The starting design was a helical minibinder of 82 residues, and it had no well-defined position on its target, a DUF6292 domain-containing protein from Pseudonocardiaceae. All structures were computed, and effects on binding were estimated from those modelled interfaces rather than measured.

Target sequence: MPVRHPHTRDAVWGHLAEVTEALGVGLESCTVDHDSPISAYVALDERLPTHPERDVALLWDEIHGWAVAIETHSGEDLIVLRYLGGETATPRPAQVARFVTAVREDDHSVGQLTPPDFGVLPALNE

Starting design: GLSEEELRERARRIVERFFEKQRDQGGVLPESIKQQLRDAVDEMTVEELRQMVEIGADDELSKDAYLRVHRLLRRVYRRLRQ

Each variant was made from the best design so far, called the baseline, and compared with it. Residues belong to the binder unless they are described as the target's.

The first variant combined L67I, R71K and Y77N, all in helix 4, and ranked worse than the starting design. Neither protein could be placed reliably on the target, so the decline could not be traced to any contact.

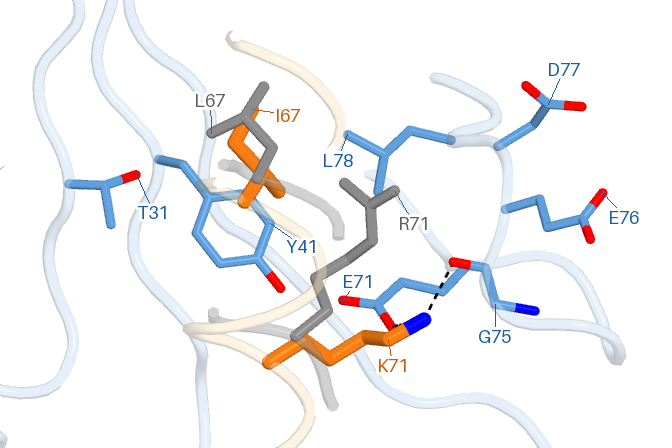
R71K and L67I near target T31, Y41 and E71, with old side chains in gray, new ones in orange and target residues in blue. Here and below, any dashes link polar atoms that lie close in one sampled model; the text goes by what most predictions agree on, which may be fewer bonds.

With R68F, R75K and R78Y, predicted affinity was essentially unchanged. Two arginines of helix 4 had become aromatic and a third had become lysine, but the binding mode remained uncertain. The starting design stayed as the baseline.

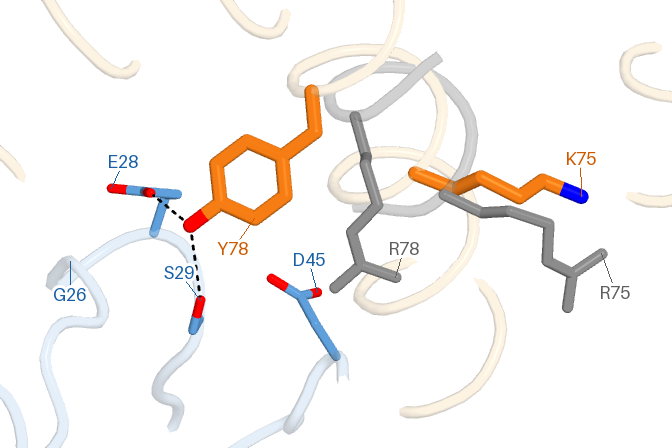
R78Y and R75K with target E28, S29 and D45, the old binder superimposed on the new pose.

The loop mutation G26A also scored level with the baseline. Alanine restricts the backbone more than glycine does, but this did not settle the binder on the target, and the glycine was kept.

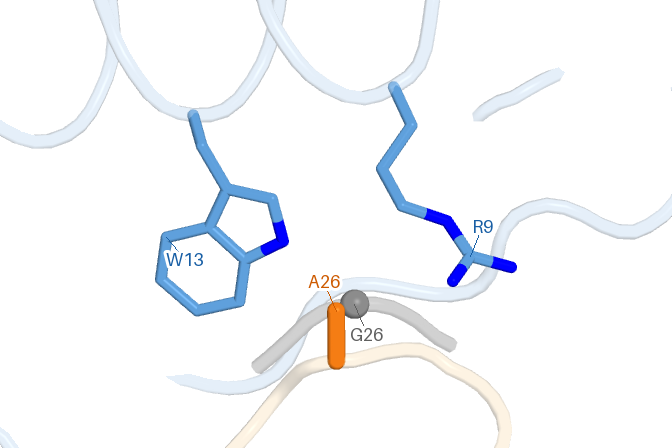
G26A beside target R9 and W13.

Predicted affinity rose when I33A and L37F in helix 2 were combined with R74M in helix 4. The binder now took up a definite position. F37 lay against target E28, A33 grazed the same residue, and M74 rested on target E28, S29 and A43. A flexible, uncharged methionine plausibly suited the small serine and alanine side chains, while the phenyl ring could cover the aliphatic part of the glutamate. The individual contributions were not separated, and all three mutations were carried forward.

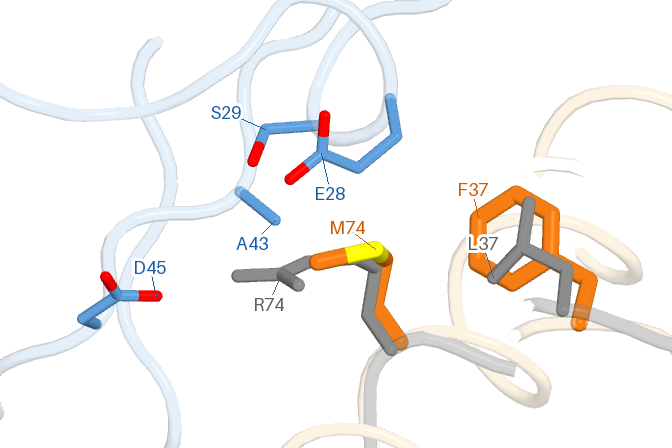
R74M and L37F with target E28, S29, A43 and D45.

The helix 4 variant Y66Q, H70S and R71L ranked far worse and was discarded. In the baseline, Y66 touched target T31 and hydrogen bonded to the backbone of target V32. H70 bonded to the backbone of target E28 while nestling among target S29, C30, T31 and Y41, and R71 lay against target Y41 and formed a salt bridge with target E71. With all three replaced, the complex was no longer well defined, which suggested that this stretch helped anchor the binder.

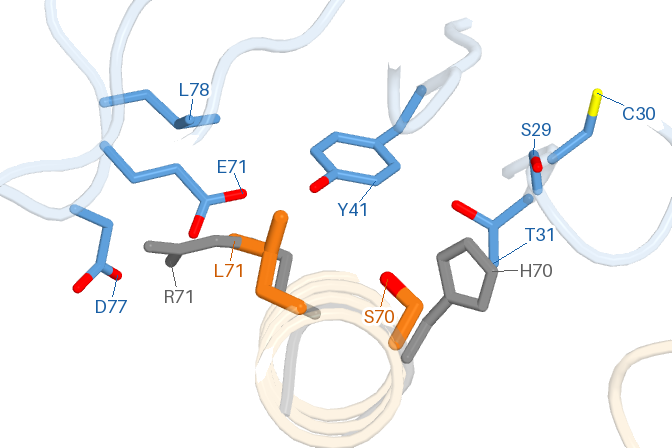
H70S and R71L near target S29, T31, Y41 and E71, the variant superimposed on the earlier design's pose.

Q25E, Q36R and Y77Q together scored above the baseline and were adopted. Whereas Q36 had no lasting partner, R36 formed a salt bridge with target E28. E25 kept the backbone hydrogen bond to target W13 and now used its backbone to bond to target H34, giving up the glutamine's contacts with target V32 and D33. Position 77 lost only a marginal contact with target E28. Elsewhere, K63 gained a salt bridge with target D35 and Y66 lost its bond to target V32, among other shifts. The new charge pairs were a plausible source of the gain, although no mutation was tested alone.

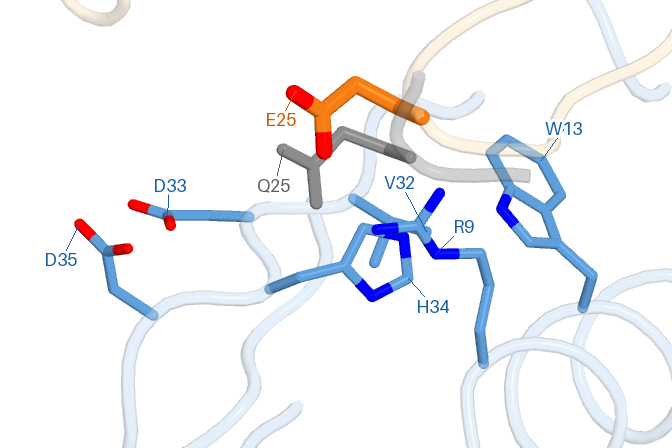
Q25E among target W13, V32, D33 and H34.

D24E and S32E ranked better again and entered the baseline. Position 24 made the same backbone hydrogen bond to target R9 as before, and position 32 engaged the target in neither form, so the contacts did not explain the improvement.

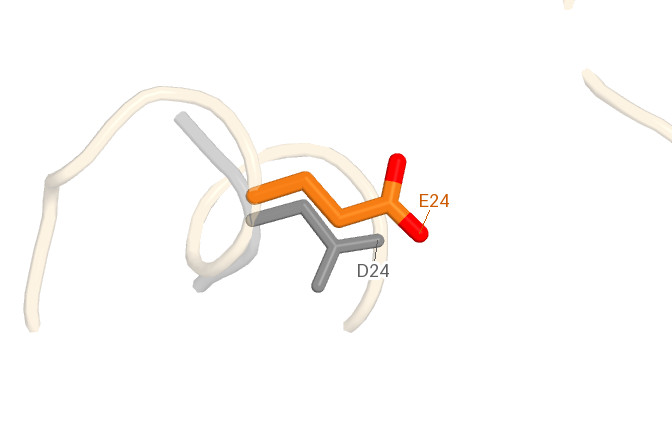
D24E, with no target residue near enough to be drawn.

When E25F and G26A were introduced, predicted affinity fell sharply. The backbone of F25 bonded to target R9 and H34 but no longer to target W13. A26 bonded to target R9 and touched target W13, both of which the glycine had only brushed. Meanwhile Q22 lost its hydrogen bond to the backbone of target C30. The bulkier pair may have shifted the end of helix 1 out of register, and it was not kept.

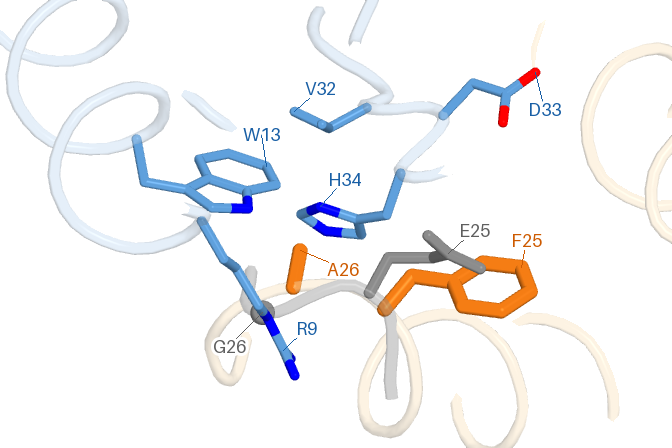
E25F and G26A with target R9, W13 and H34.

The single mutation L67Q scored above the baseline and was retained. Leucine had rested on target T31, whereas glutamine only skimmed target T31 and D33. Farther along helix 4, however, R75 gained salt bridges with target D55 and E71, and R78 came against target D45. A polar side chain at 67 may have let the helix settle with its arginines nearer these acidic residues, outweighing the local loss of packing.

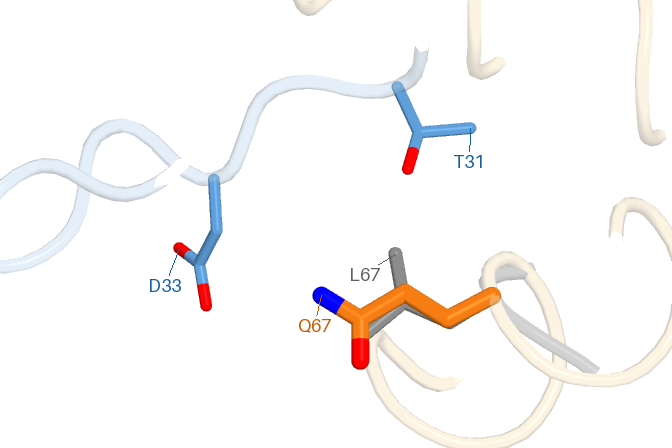
L67Q next to target T31 and D33.

M74R, a return to the starting residue, ranked worse. Arginine preserved the contacts with target S29 and A43, and even added a hydrogen bond to target S29 and a salt bridge with target D45. These bonds perhaps failed to repay the cost of removing water from a charged group at the interface. Methionine stayed.

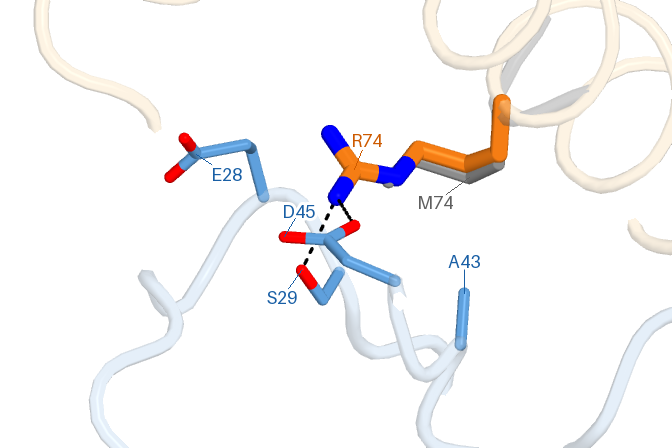
M74R with target S29, A43 and D45.

The pair F37Y and R71K scored far below the baseline and was dropped. Y37 still lay against target E28 and added a hydrogen bond to its backbone. K71 touched target Y41 and E71 but lacked the arginine's bond to the backbone of target G75, and E24 lost its bond to target R9. Lysine cannot reproduce the reach and bonding geometry of arginine, which may have mattered, but the new hydroxyl at 37 could also have been responsible.

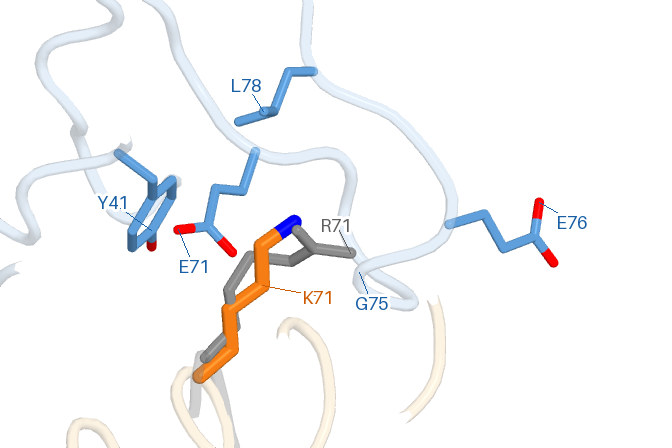
R71K near target Y41, E71 and G75.

E25K with K63R left predicted affinity about where it was, and neither was adopted. K25 reproduced the glutamate's backbone bonds to target W13 and H34 and its packing against the latter. R63 kept the salt bridges with target D33 and D35. Tolerance of a charge reversal suggested that position 25 acted largely through its main chain.

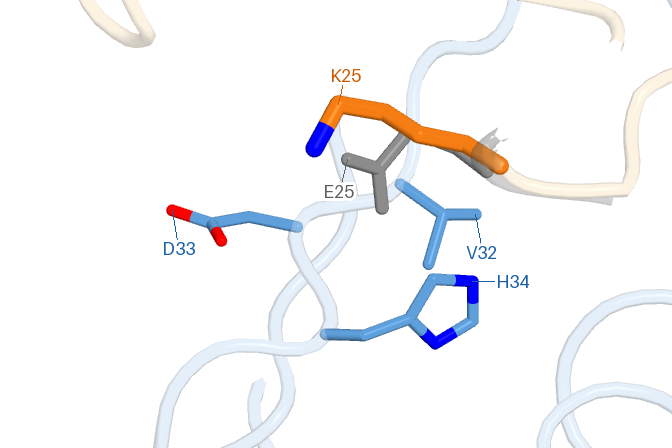
E25K beside target V32, D33 and H34.

With E25H alone, predicted affinity fell, so glutamate remained. Histidine spread across target V32, D33 and H34, and further contacts appeared between F18 and target T31, G26 and target W13, and Y66 and target V32. K63, however, lost its salt bridge with target D35. That charge pair may have been worth more than the added contacts.

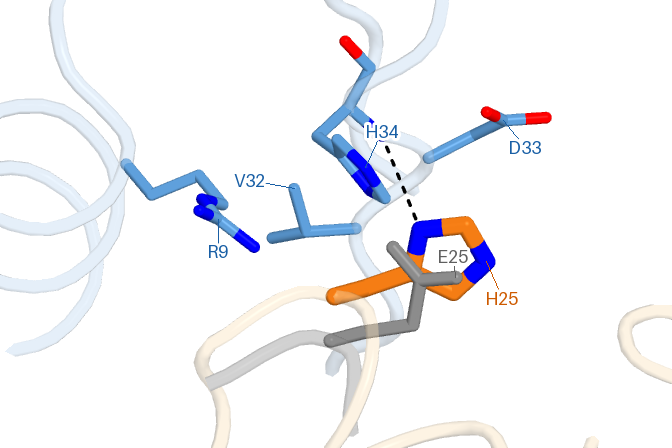
E25H with target R9, V32, D33 and H34.

The variant carrying L29Q and Y66V ranked far worse and was set aside. Q29 touched target E28 as leucine had, but the short V66 no longer reached target T31, and E25 ended up close to the like charge of target D33. Loss of the ring and this repulsion were both plausible causes, though a cost from the polar residue at 29 could not be excluded.

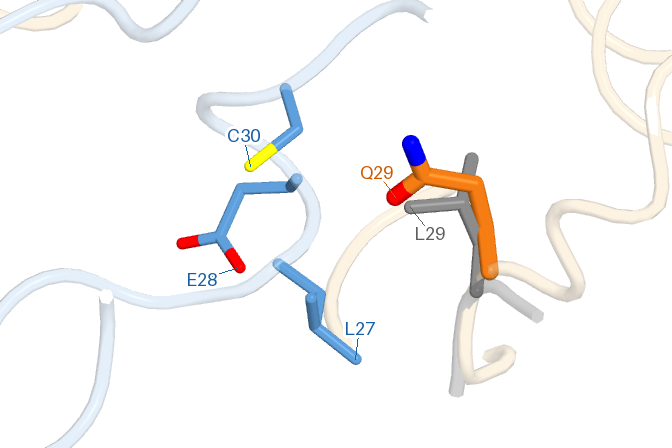
L29Q near target L27, E28 and C30.

L29Y, F37R and R68P scored far below the baseline, which was left unchanged. L29 and F37 had both lain against target E28, and R68 had paired with target E76. The variant could not be positioned with any certainty. Proline probably disturbed helix 4, since it cannot donate a backbone hydrogen bond, but the nonpolar cover of target E28 had been altered at the same time.

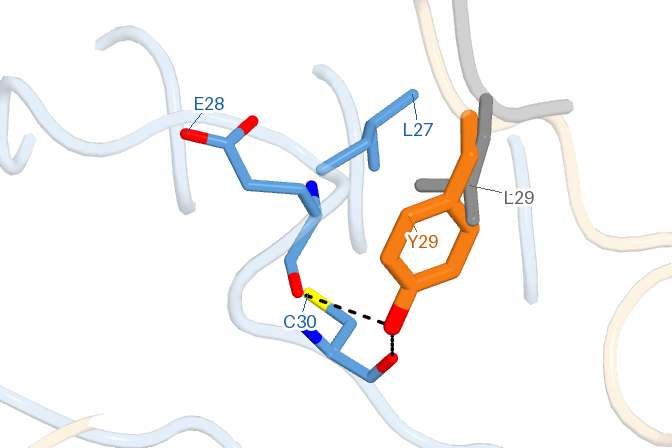
L29Y with target L27, E28 and C30.

E25D, L29I and R68Q ranked on a par with the baseline and were not taken up. D25 kept the backbone bonds to target W13 and H34, and I29 still met target E28. Q68 gave up the salt bridge with target E76, R75 lost its own with target E71, and R71 gained contact with target L78. Those two bridges therefore appeared dispensable, at least in this combination.

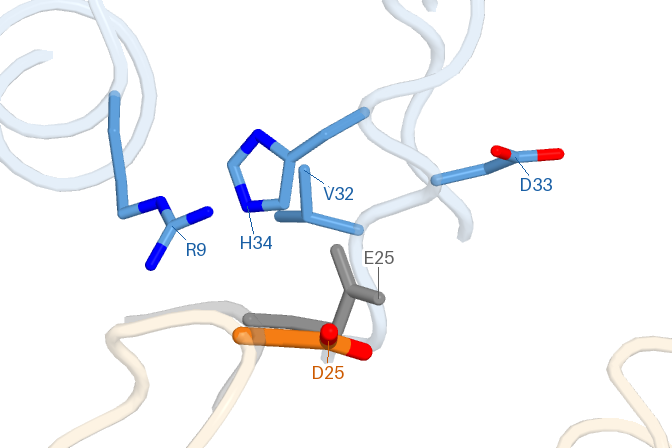
E25D among target R9, V32, D33 and H34.

With P30S and Y66F, predicted affinity rose, and this variant became the baseline. Neither proline nor serine at loop position 30 had a consistent target partner, and F66 lay against target T31 just as tyrosine had. The hydroxyl was evidently unnecessary, but the unchanged contacts left the gain unexplained.

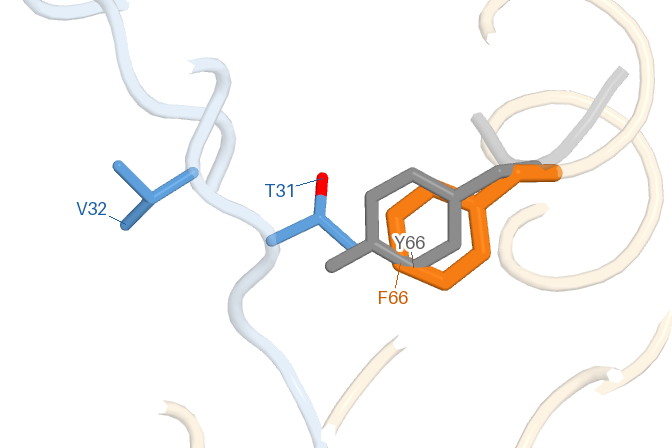
Y66F beside target T31 and V32.

The combination of E24Y, E25D and M74F ranked far worse. Y24 kept the backbone bond to target R9, but D25 lost the one to target H34 and approached the negative charge of target D33. F74 touched target A43 without meeting target S29. In addition, F37 came away from target E28 and K63 lost its salt bridges with target D33 and D35. Because E25D had been tolerated earlier, the aromatic replacements were the likelier cause, perhaps by displacing the binder.

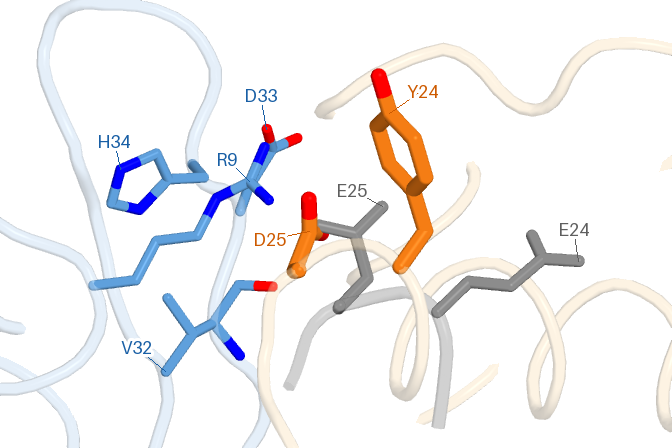
E25D and E24Y with target R9, D33 and H34.

L29D, F66M and M74E brought a steep fall in predicted affinity. The baseline residues had covered target E28, T31, and S29 with A43, respectively, whereas the variant had no dependable binding mode. Placing carboxylates at two nonpolar positions facing an acidic surface probably caused repulsion, and removing the ring at 66 may have added to the loss.

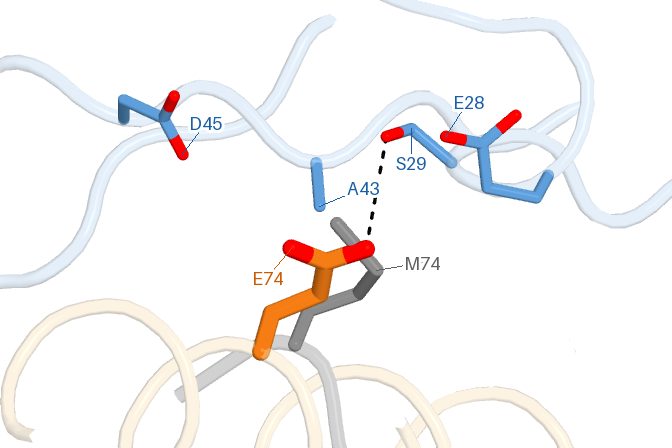
M74E near target E28, S29, A43 and D45.

The best design overall was thus the baseline reached with P30S and Y66F, which also carried D24E, Q25E, S32E, I33A, Q36R, L37F, L67Q, R74M and Y77Q. It ranked far better than the starting design, and its interface was predicted with confidence.

Final design: GLSEEELRERARRIVERFFEKQREEGGVLSEEAKQRFRDAVDEMTVEELRQMVEIGADDELSKDAFQRVHRLLMRVQRRLRQ

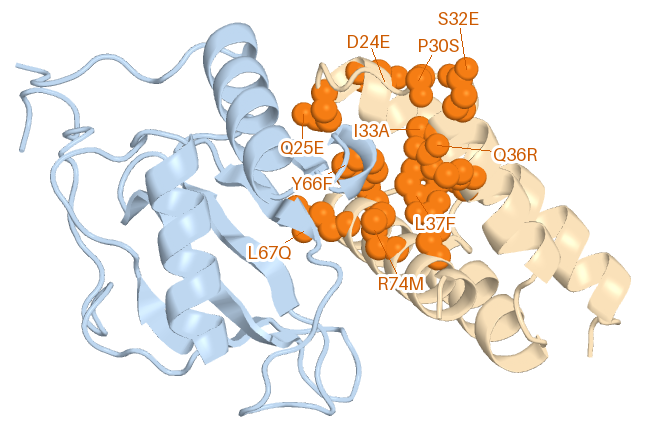
The whole final complex, with the target in pale blue, the binder in pale orange and side chains that differ from the start as orange spheres.

Against this target, the predictions favored a largely uncharged centre bordered by positive side chains. At the centre, H70 lay among target S29, C30, T31 and Y41, flanked by an aromatic ring at 66 and methionine at 74, with glutamine preferred to leucine at 67. Target E28 was covered by nonpolar L29, A33 and F37 and paired with R36. Along helix 4, lysine or arginine at 63 met target D33 and D35, R71 engaged target Y41 and G75, and R75, R78 and R81 faced the acidic group of target E71, D55 and D45. Helix 1 contributed the bond from Q22 to target C30 and backbone bonds from positions 24 and 25 to target R9, W13 and H34, where geometry seemed to matter more than charge.

The predictions disfavored arginine at 74 and histidine at 25, even though both added contacts. On the less direct evidence of combined mutations, they also argued against rings at 24, 25 or 74, acids at 29 or 74, proline within helix 4, loss of the ring at 66, and replacement of F37, H70 or R71.